# Nanobody design review: bacterial acylphosphatase

The target is a bacterial acylphosphatase: MSRIMARVSGIVQGVGFRYFVIRKATAYGLRGYVRNCFDGDVEVEAEGDKLMLEQLIEDLGRGPICAKVKNVETEWFDDEKGYRTFTLET

The starting nanobody, numbered sequentially rather than by an antibody scheme, is: QVQLVESGGGLVQAGDSLTLSCAASGRTDSIKAMGWFRQHPGKEREFVASILLSLPVTYYADSVKGRFTISRDDVKNMVYLQMNSLKPEDTAVYYCAAWLSISLSPVTTDADYWGQGTQVTVSS

Predicted complex (target, then binder):
């Protein structure tokens, strides 16, 4: 089991990005959160199966139709924090 | 078949910066990701950083996060590693790597192609 922290930059707030992330993460059985950052970035922490995490990262790089993703900076961890669900943070 | 050629290595002082470059040639249309590994004397190669070529996704090893930046130039088929705040512990042979799949593990030795390596030496 693995965990990632991802920081997504670009035109990524106000374009349905957090809903897009929740939908993908839930479908993949991942746990964690997505939130908007003050600087206009989106932050995602997700834990679960490594292959599903890789798929989520790929989806973050694409984004929903209205988004323009400039960069997804990702860090991998070998542990889990123990999230029970995947949630939207405000 | 793909050829990878690194450049930009050298001898520097602790705290200095260096930029490594990797030029890809040959059948580059099949490459999905490029990145960097390094090998310290007597140790296994370790992952440093990688970047997807079709998506704006980057990965970093924990030991270099915040100091190293990977970037690419799609027009030139070049990948760069900007190394700032270099430490003696960064002394290693740095290898360019390429993958034919987008399934990236930050700790992998199964890249499909490797460069010959460039020496980076950081003196204190």
């Amino acid at each position: 089991m693995s965990r990632i922290m991802a920081r997504v930059s670009g035109i990524v707030q106000g374009v349905g990005f957090r809903y897009f992330v929740i939908r993908k993460a839930t479908a993949y059985g991942l746990r964690g959160y997505v939130r908007n950052c003050f600087d206009g970035d989106v932050e995602v922490e997700a834990e679960g199966d490594k292959l599903m995490l890789e798929q989520l990262i790929e989806d973050l790089g694409r984004g929903p139709i209205c988004a323009k993703v400039k960069n997804v900076e990702t860090e991998w961890f070998d542990d889990e924090k123990g999230y029970r669900t995947f949630t939207l943070e405000t | 078949q793909v050829q990878l050629v690194e450049s930009g290595g050298g001898l520097v002082q602790a705290g200095d910066s260096l930029t490594l470059s990797c030029a890809a040639s040959g059948r580059t249309d099949s490459i999905k990701a490029m990145g960097w590994f390094r090998q310290h004397p007597g140790k296994e190669r370790e992952f440093v950083a990688s970047i997807l070529l079709s998506l704006p996704v980057t990965y970093y090893a924990d030991s270099v996060k915040g100091r190293f930046t990977i970037s690419r130039d799609d027009v030139k088929n070049m990948v760069y590693l900007q190394m700032n705040s270099l430490k003696p512990e960064d002394t290693a042979v740095y290898y360019c790597a390429a993958w034919l799949s987008i399934s990236l593990s930050p700790v992998t030795t199964d890249a499909d192609y490797w460069g010959q390596g460039t020496q980076v030496t950081v003196s204190s």

All structures and outcomes here are computed predictions, not measurements.

## CDR2 and the target's strand

Round 1 makes the binder edit T58L, which probably improves binding. The starting design has no reliable pose, whereas L58, in CDR2, rests against target N71 and forms backbone hydrogen bonds with target V72 and T74. This resembles strand pairing, which leucine may support by covering the neighboring side chain. T58L is carried forward as the running best.

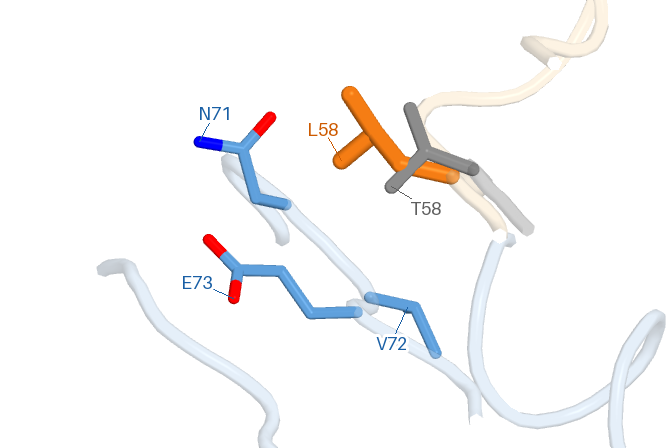
T58L beside target N71, V72 and E73, with the old side chain gray, the new one orange and target residues blue. In every panel, a dashed line is a polar contact in that particular model; the discussion ignores those that don't recur across predictions.

In round 2, V57I in the binder is expected to lower affinity for the target. Either side chain touches target I57 and V72, but binder Y59 loses target I57 while binder P106 gains target W76. The extra methyl group may disturb a close fit, and valine stays.

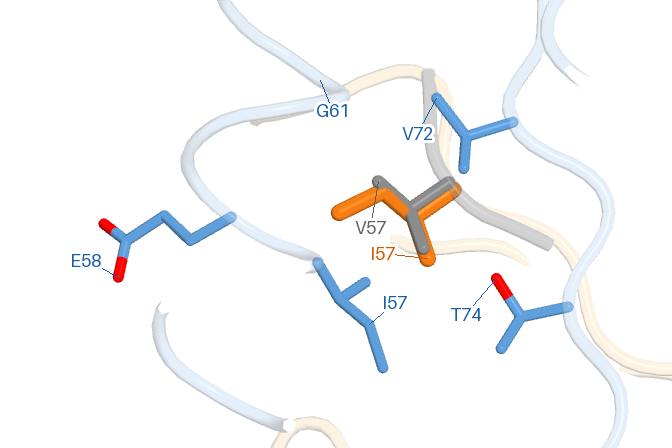
V57I among target I57, E58, G61, V72 and T74.

## Binder loops along the helix and strand

From what the model says, S105R in round 3 likely diminishes binding. The CDR3 serine hydrogen bonds to target E54 and lies against target W76. Arginine holds E54 through its backbone, gives up W76 and brings its positive charge close to target K50, while binder Y59 again loses target I57. Repulsion and lost packing may both contribute in this setting, and the edit is dropped.

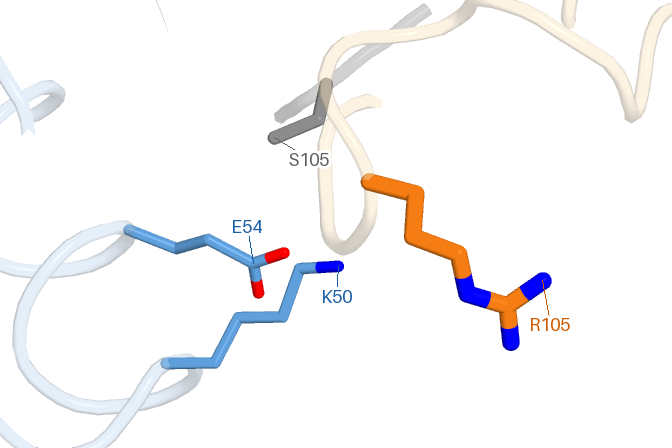
S105R near target K50 and E54, with the old binder laid onto the new pose.

Scoring L55E in round 4 suggests much poorer binding to the target. Binder L55 lies against target E58, and with glutamate there the model cannot place the binder reliably. Trading a nonpolar contact for an acid beside another acid is a plausible cause.

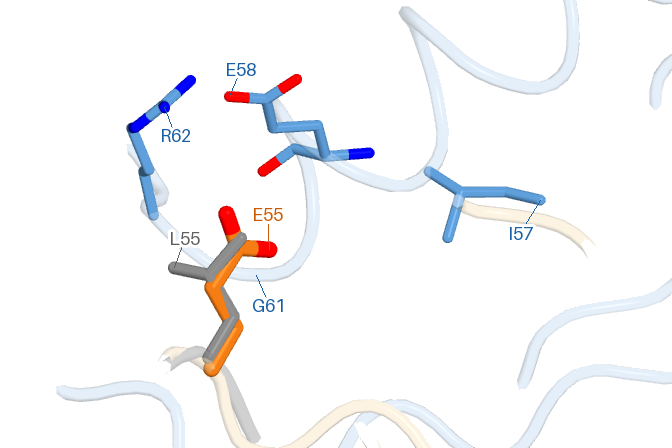
L55E laid onto the earlier pose, near target I57, E58, G61 and R62.

Following L55N and S105N in round 5, the modelled complex shows severely impaired binding. The edits replace the leucine against target E58 and the serine against target E54 and W76, and no dependable pose remains. Neither edit can be blamed alone.

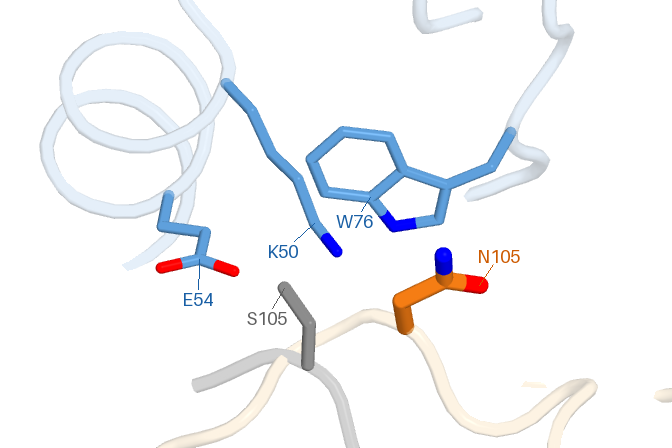
S105N near target K50, E54 and W76.

In round 6, L55P probably impairs binding severely. Leucine's contact with target E58 again gives way to an uncertain pose. Proline is uncharged and restricts the backbone, so repulsion cannot explain all the results at this position. Loss of leucine's packing is the likelier common thread, and L55 stays.

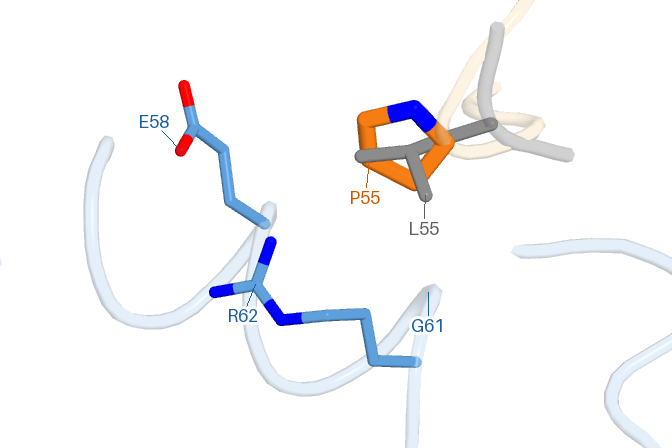
L55P near target E58, G61 and R62.

In round 7, L58D in the binder is expected to lower affinity sharply. Leucine covers target N71 and pairs with target V72 and T74, while the aspartate variant has no settled placement. Aspartate generally suits strands poorly, and it may also repel target E73. The running best still carries only T58L.

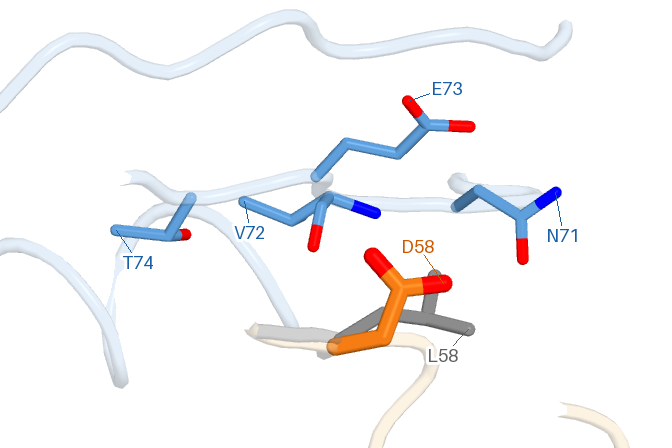
L58D laid onto the earlier pose, beside target N71, V72, E73 and T74.

## CDR3 beside target E54

From what the model says, L104R in round 8 likely enhances binding greatly. Leucine sits against target E54 and E58, whereas arginine only grazes E54. A positive side chain may suit this acidic helix face, but no salt bridge appears, and the contacts do not explain so large a gain. L104R joins T58L in the running best.

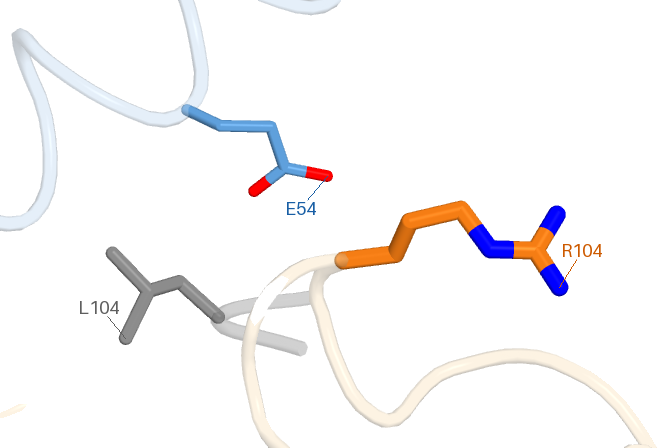
L104R near target E54, with the old binder laid onto the new pose.

Scoring R104G in round 9 suggests far poorer binding. Both residues make only glancing contact with target E54, so direct contacts again offer little explanation. Simply removing leucine appears insufficient: arginine may supply longer-range attraction, or glycine may loosen the loop. R104 stays.

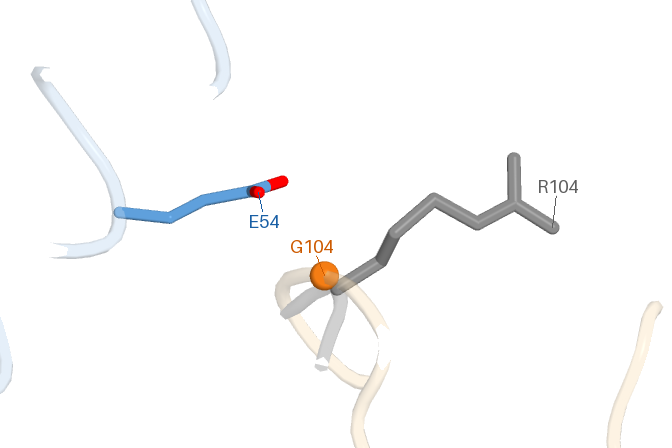
R104G near target E54.

## The strand pairing and the surface around target W76

Following the reversion L58T in round 10, the modelled complex shows greatly impaired binding. Threonine keeps the backbone bonds to target V72 and T74, but exchanges leucine's packing against target N71 and E73 for a hydrogen bond to N71. Covering these side chains seems worth more than the polar bond, and leucine is retained.

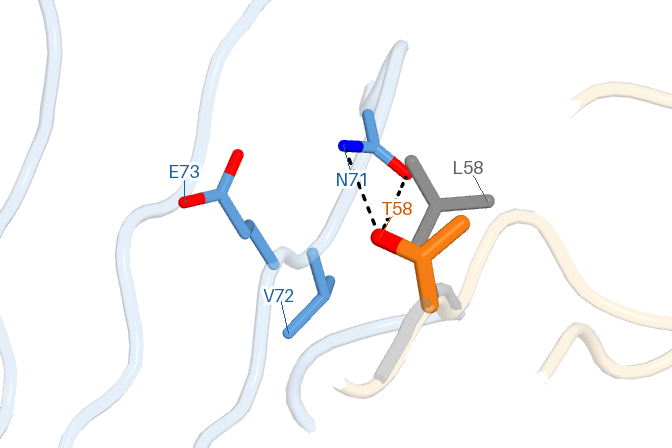
L58T beside target N71, V72 and E73.

In round 11, Y59L probably weakens binding a great deal. The binder's tyrosine spans target I57, T74 and W76, a largely nonpolar patch joining helix and strand. Leucine yields no trustworthy pose, which suggests that hydrophobicity alone is not enough here. The edit is dropped.

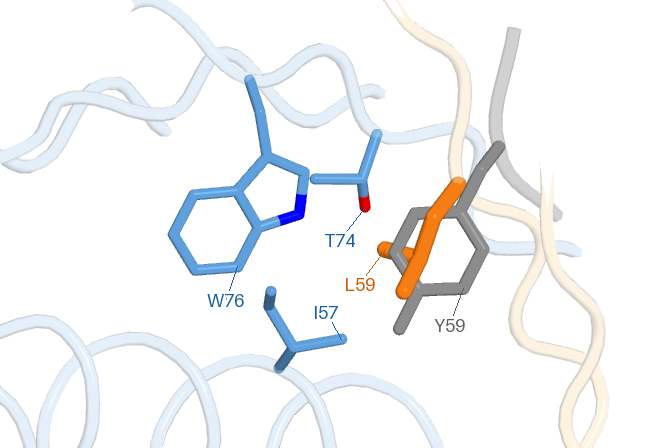
Y59L near target I57, T74 and W76.

In round 12, S105Q in the binder is expected to reduce affinity steeply. In the running best, serine hydrogen bonds to both target E54 and W76, while with glutamine the binder cannot be placed with confidence. The longer amide may fail to reproduce those bonds in this arrangement, and it is not kept.

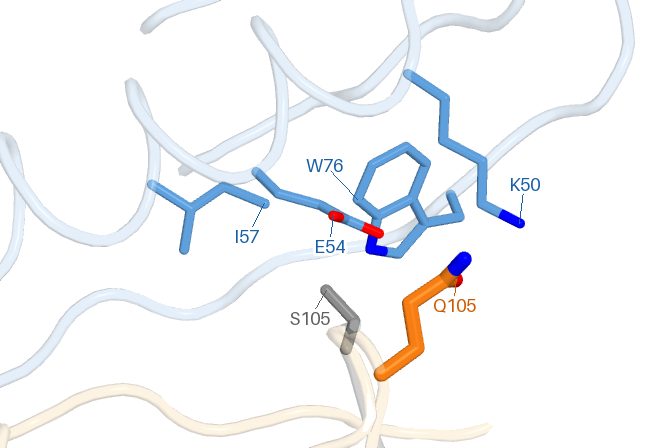
S105Q among target K50, E54, I57 and W76.

From what the model says, L58P in round 13 likely diminishes binding greatly. Leucine's packing on target N71 and E73 and its backbone bonds to V72 and T74 give way to an unresolved pose. Proline lacks the amide hydrogen used in strand pairing, which probably explains the loss. L58 stays.

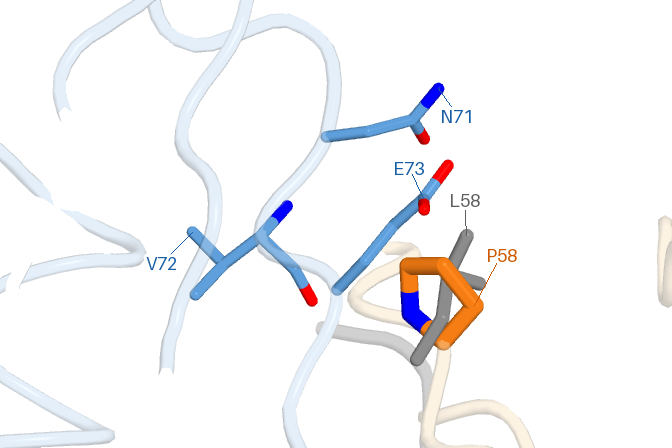
L58P laid onto the earlier pose, beside target N71, V72 and E73.

Scoring Y59I together with S105R in round 14 suggests better binding to the target. Isoleucine keeps tyrosine's contacts with target I57, T74 and W76, while arginine gives up serine's hydrogen bonds and merely brushes target E54. Binder Y60 and D62 gain backbone bonds to target W76, and D62 meets target F77. In exchange, binder L58 loses target N71, and target E75 loses a hydrogen bond with binder D62 and a salt bridge with binder K65.

Isoleucine branches at its beta carbon and favors strands more than leucine does, so it may encourage the longer pairing. However, neither edit is tested alone on this background, and the credit cannot be divided. Both enter the running best.

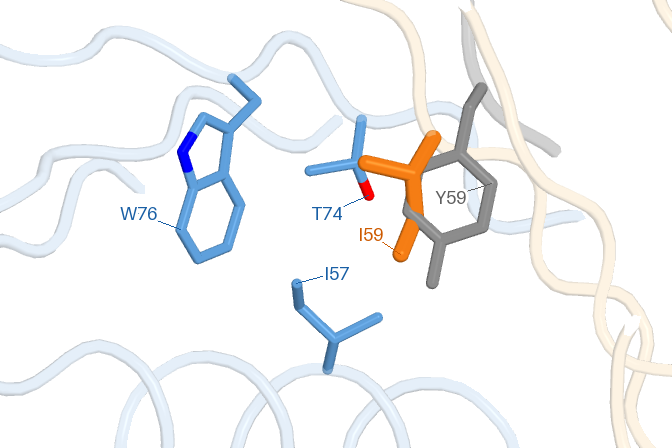
Y59I near target I57, T74 and W76.

## CDR3 and the acidic helix face

Following V107K in round 15, the modelled complex shows essentially unchanged binding. Lysine preserves valine's backbone hydrogen bond and packing with target E54. It adds salt bridges to target E54 and E58, and binder K32 also pairs with E58. The cost of taking these charges out of water may cancel their attraction. The running best keeps valine.

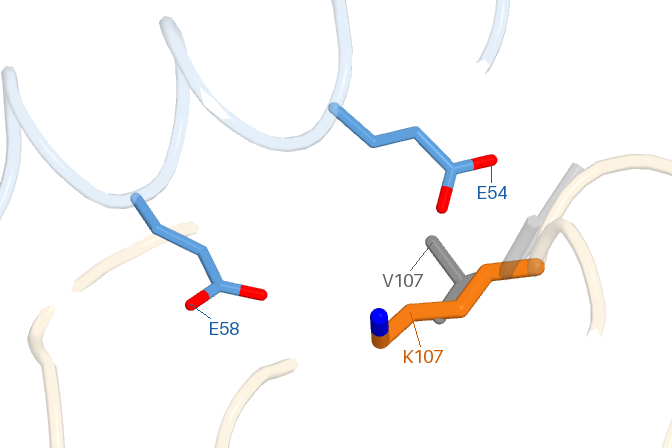
V107K near target E54 and E58.

In round 16, V107E probably impairs binding severely. Valine's contacts with target E54 give way to an unreliable pose. Since valine and lysine are both tolerated, repulsion from the target's acids is a reasonable inference. The edit is dropped.

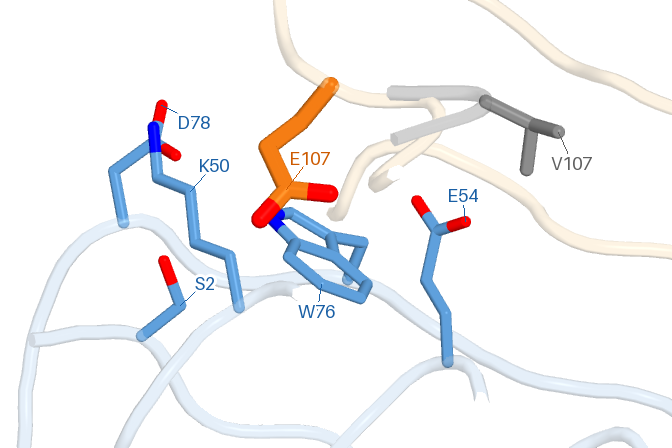
V107E laid onto the earlier pose, near target K50, E54, W76 and D78.

## CDR2 between helix and strand

In round 17, P56Y in the binder is expected to lower affinity sharply. Proline nestles against target G61, V69 and K70 and makes a backbone bond to target V72, whereas tyrosine leaves the pose undetermined. The large ring may not fit, or the loop may need proline's rigidity. P56 stays.

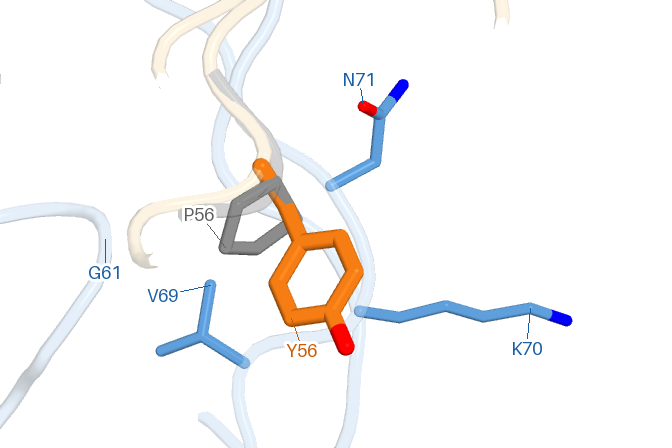
P56Y among target G61, V69, K70 and N71.

From what the model says, I59R in round 18 likely diminishes binding greatly. Arginine keeps target W76 but loses target I57 and T74. Binder Y60 loses its backbone bonds to target T74 and W76, and binder D62 no longer rests on target E75. Gains from binder L58 to target N71 and T74, and from binder K65 to target E75, do not compensate. A long, charged side chain seems to suit this nonpolar patch poorly and to pry the pairing open. I59 stays.

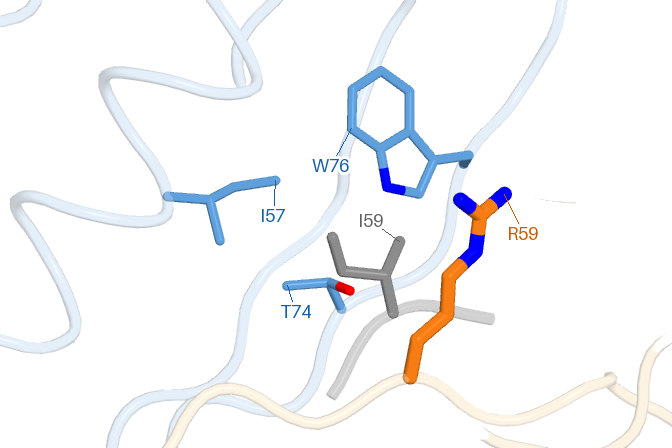
I59R near target I57, T74 and W76.

## The whole interface

The best design overall comes from round 14 and carries T58L, Y59I, L104R and S105R. It has a confidently modelled interface and is predicted to bind far better than the start.

Its sequence is: QVQLVESGGGLVQAGDSLTLSCAASGRTDSIKAMGWFRQHPGKEREFVASILLSLPVLIYADSVKGRFTISRDDVKNMVYLQMNSLKPEDTAVYYCAAWLSISRRPVTTDADYWGQGTQVTVSS

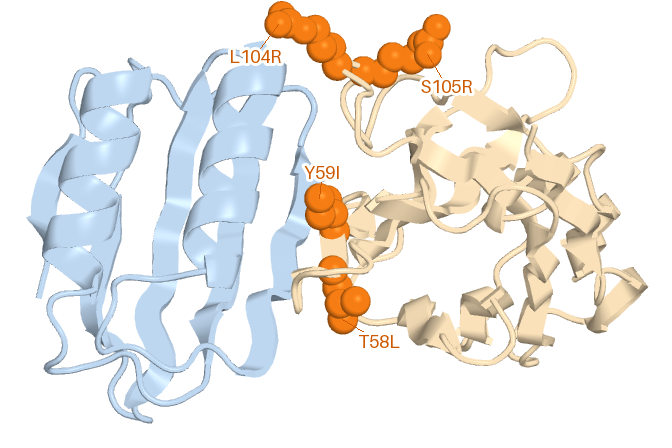
The final complex, with the target pale blue, the binder pale orange and side chains that differ from the start as orange spheres.

The predictions favor a binder that pairs its backbone with target V72, T74 and W76, here through binder positions 56, 58, 60 and 62. Along that stretch of the binder, they prefer leucine at 55 against the helix, compact proline and valine at 56 and 57, and leucine at 58. Position 59 needs to cover target I57, T74 and W76, as tyrosine does and as isoleucine does in the design with R105. Binder K65 adds a salt bridge to target E73.

In CDR3, the predictions favor arginine at 104 despite its scant contact, and accept valine or lysine at 107, where backbone hydrogen bonding engages target E54. Position 105 depends on context, with arginine favored only alongside Y59I. They argue against acids at binder 55, 58 and 107, proline at 55 or 58, added bulk at 56 or 57, leucine or arginine at 59, and glycine at 104. Extra salt bridges alone need not improve predicted binding.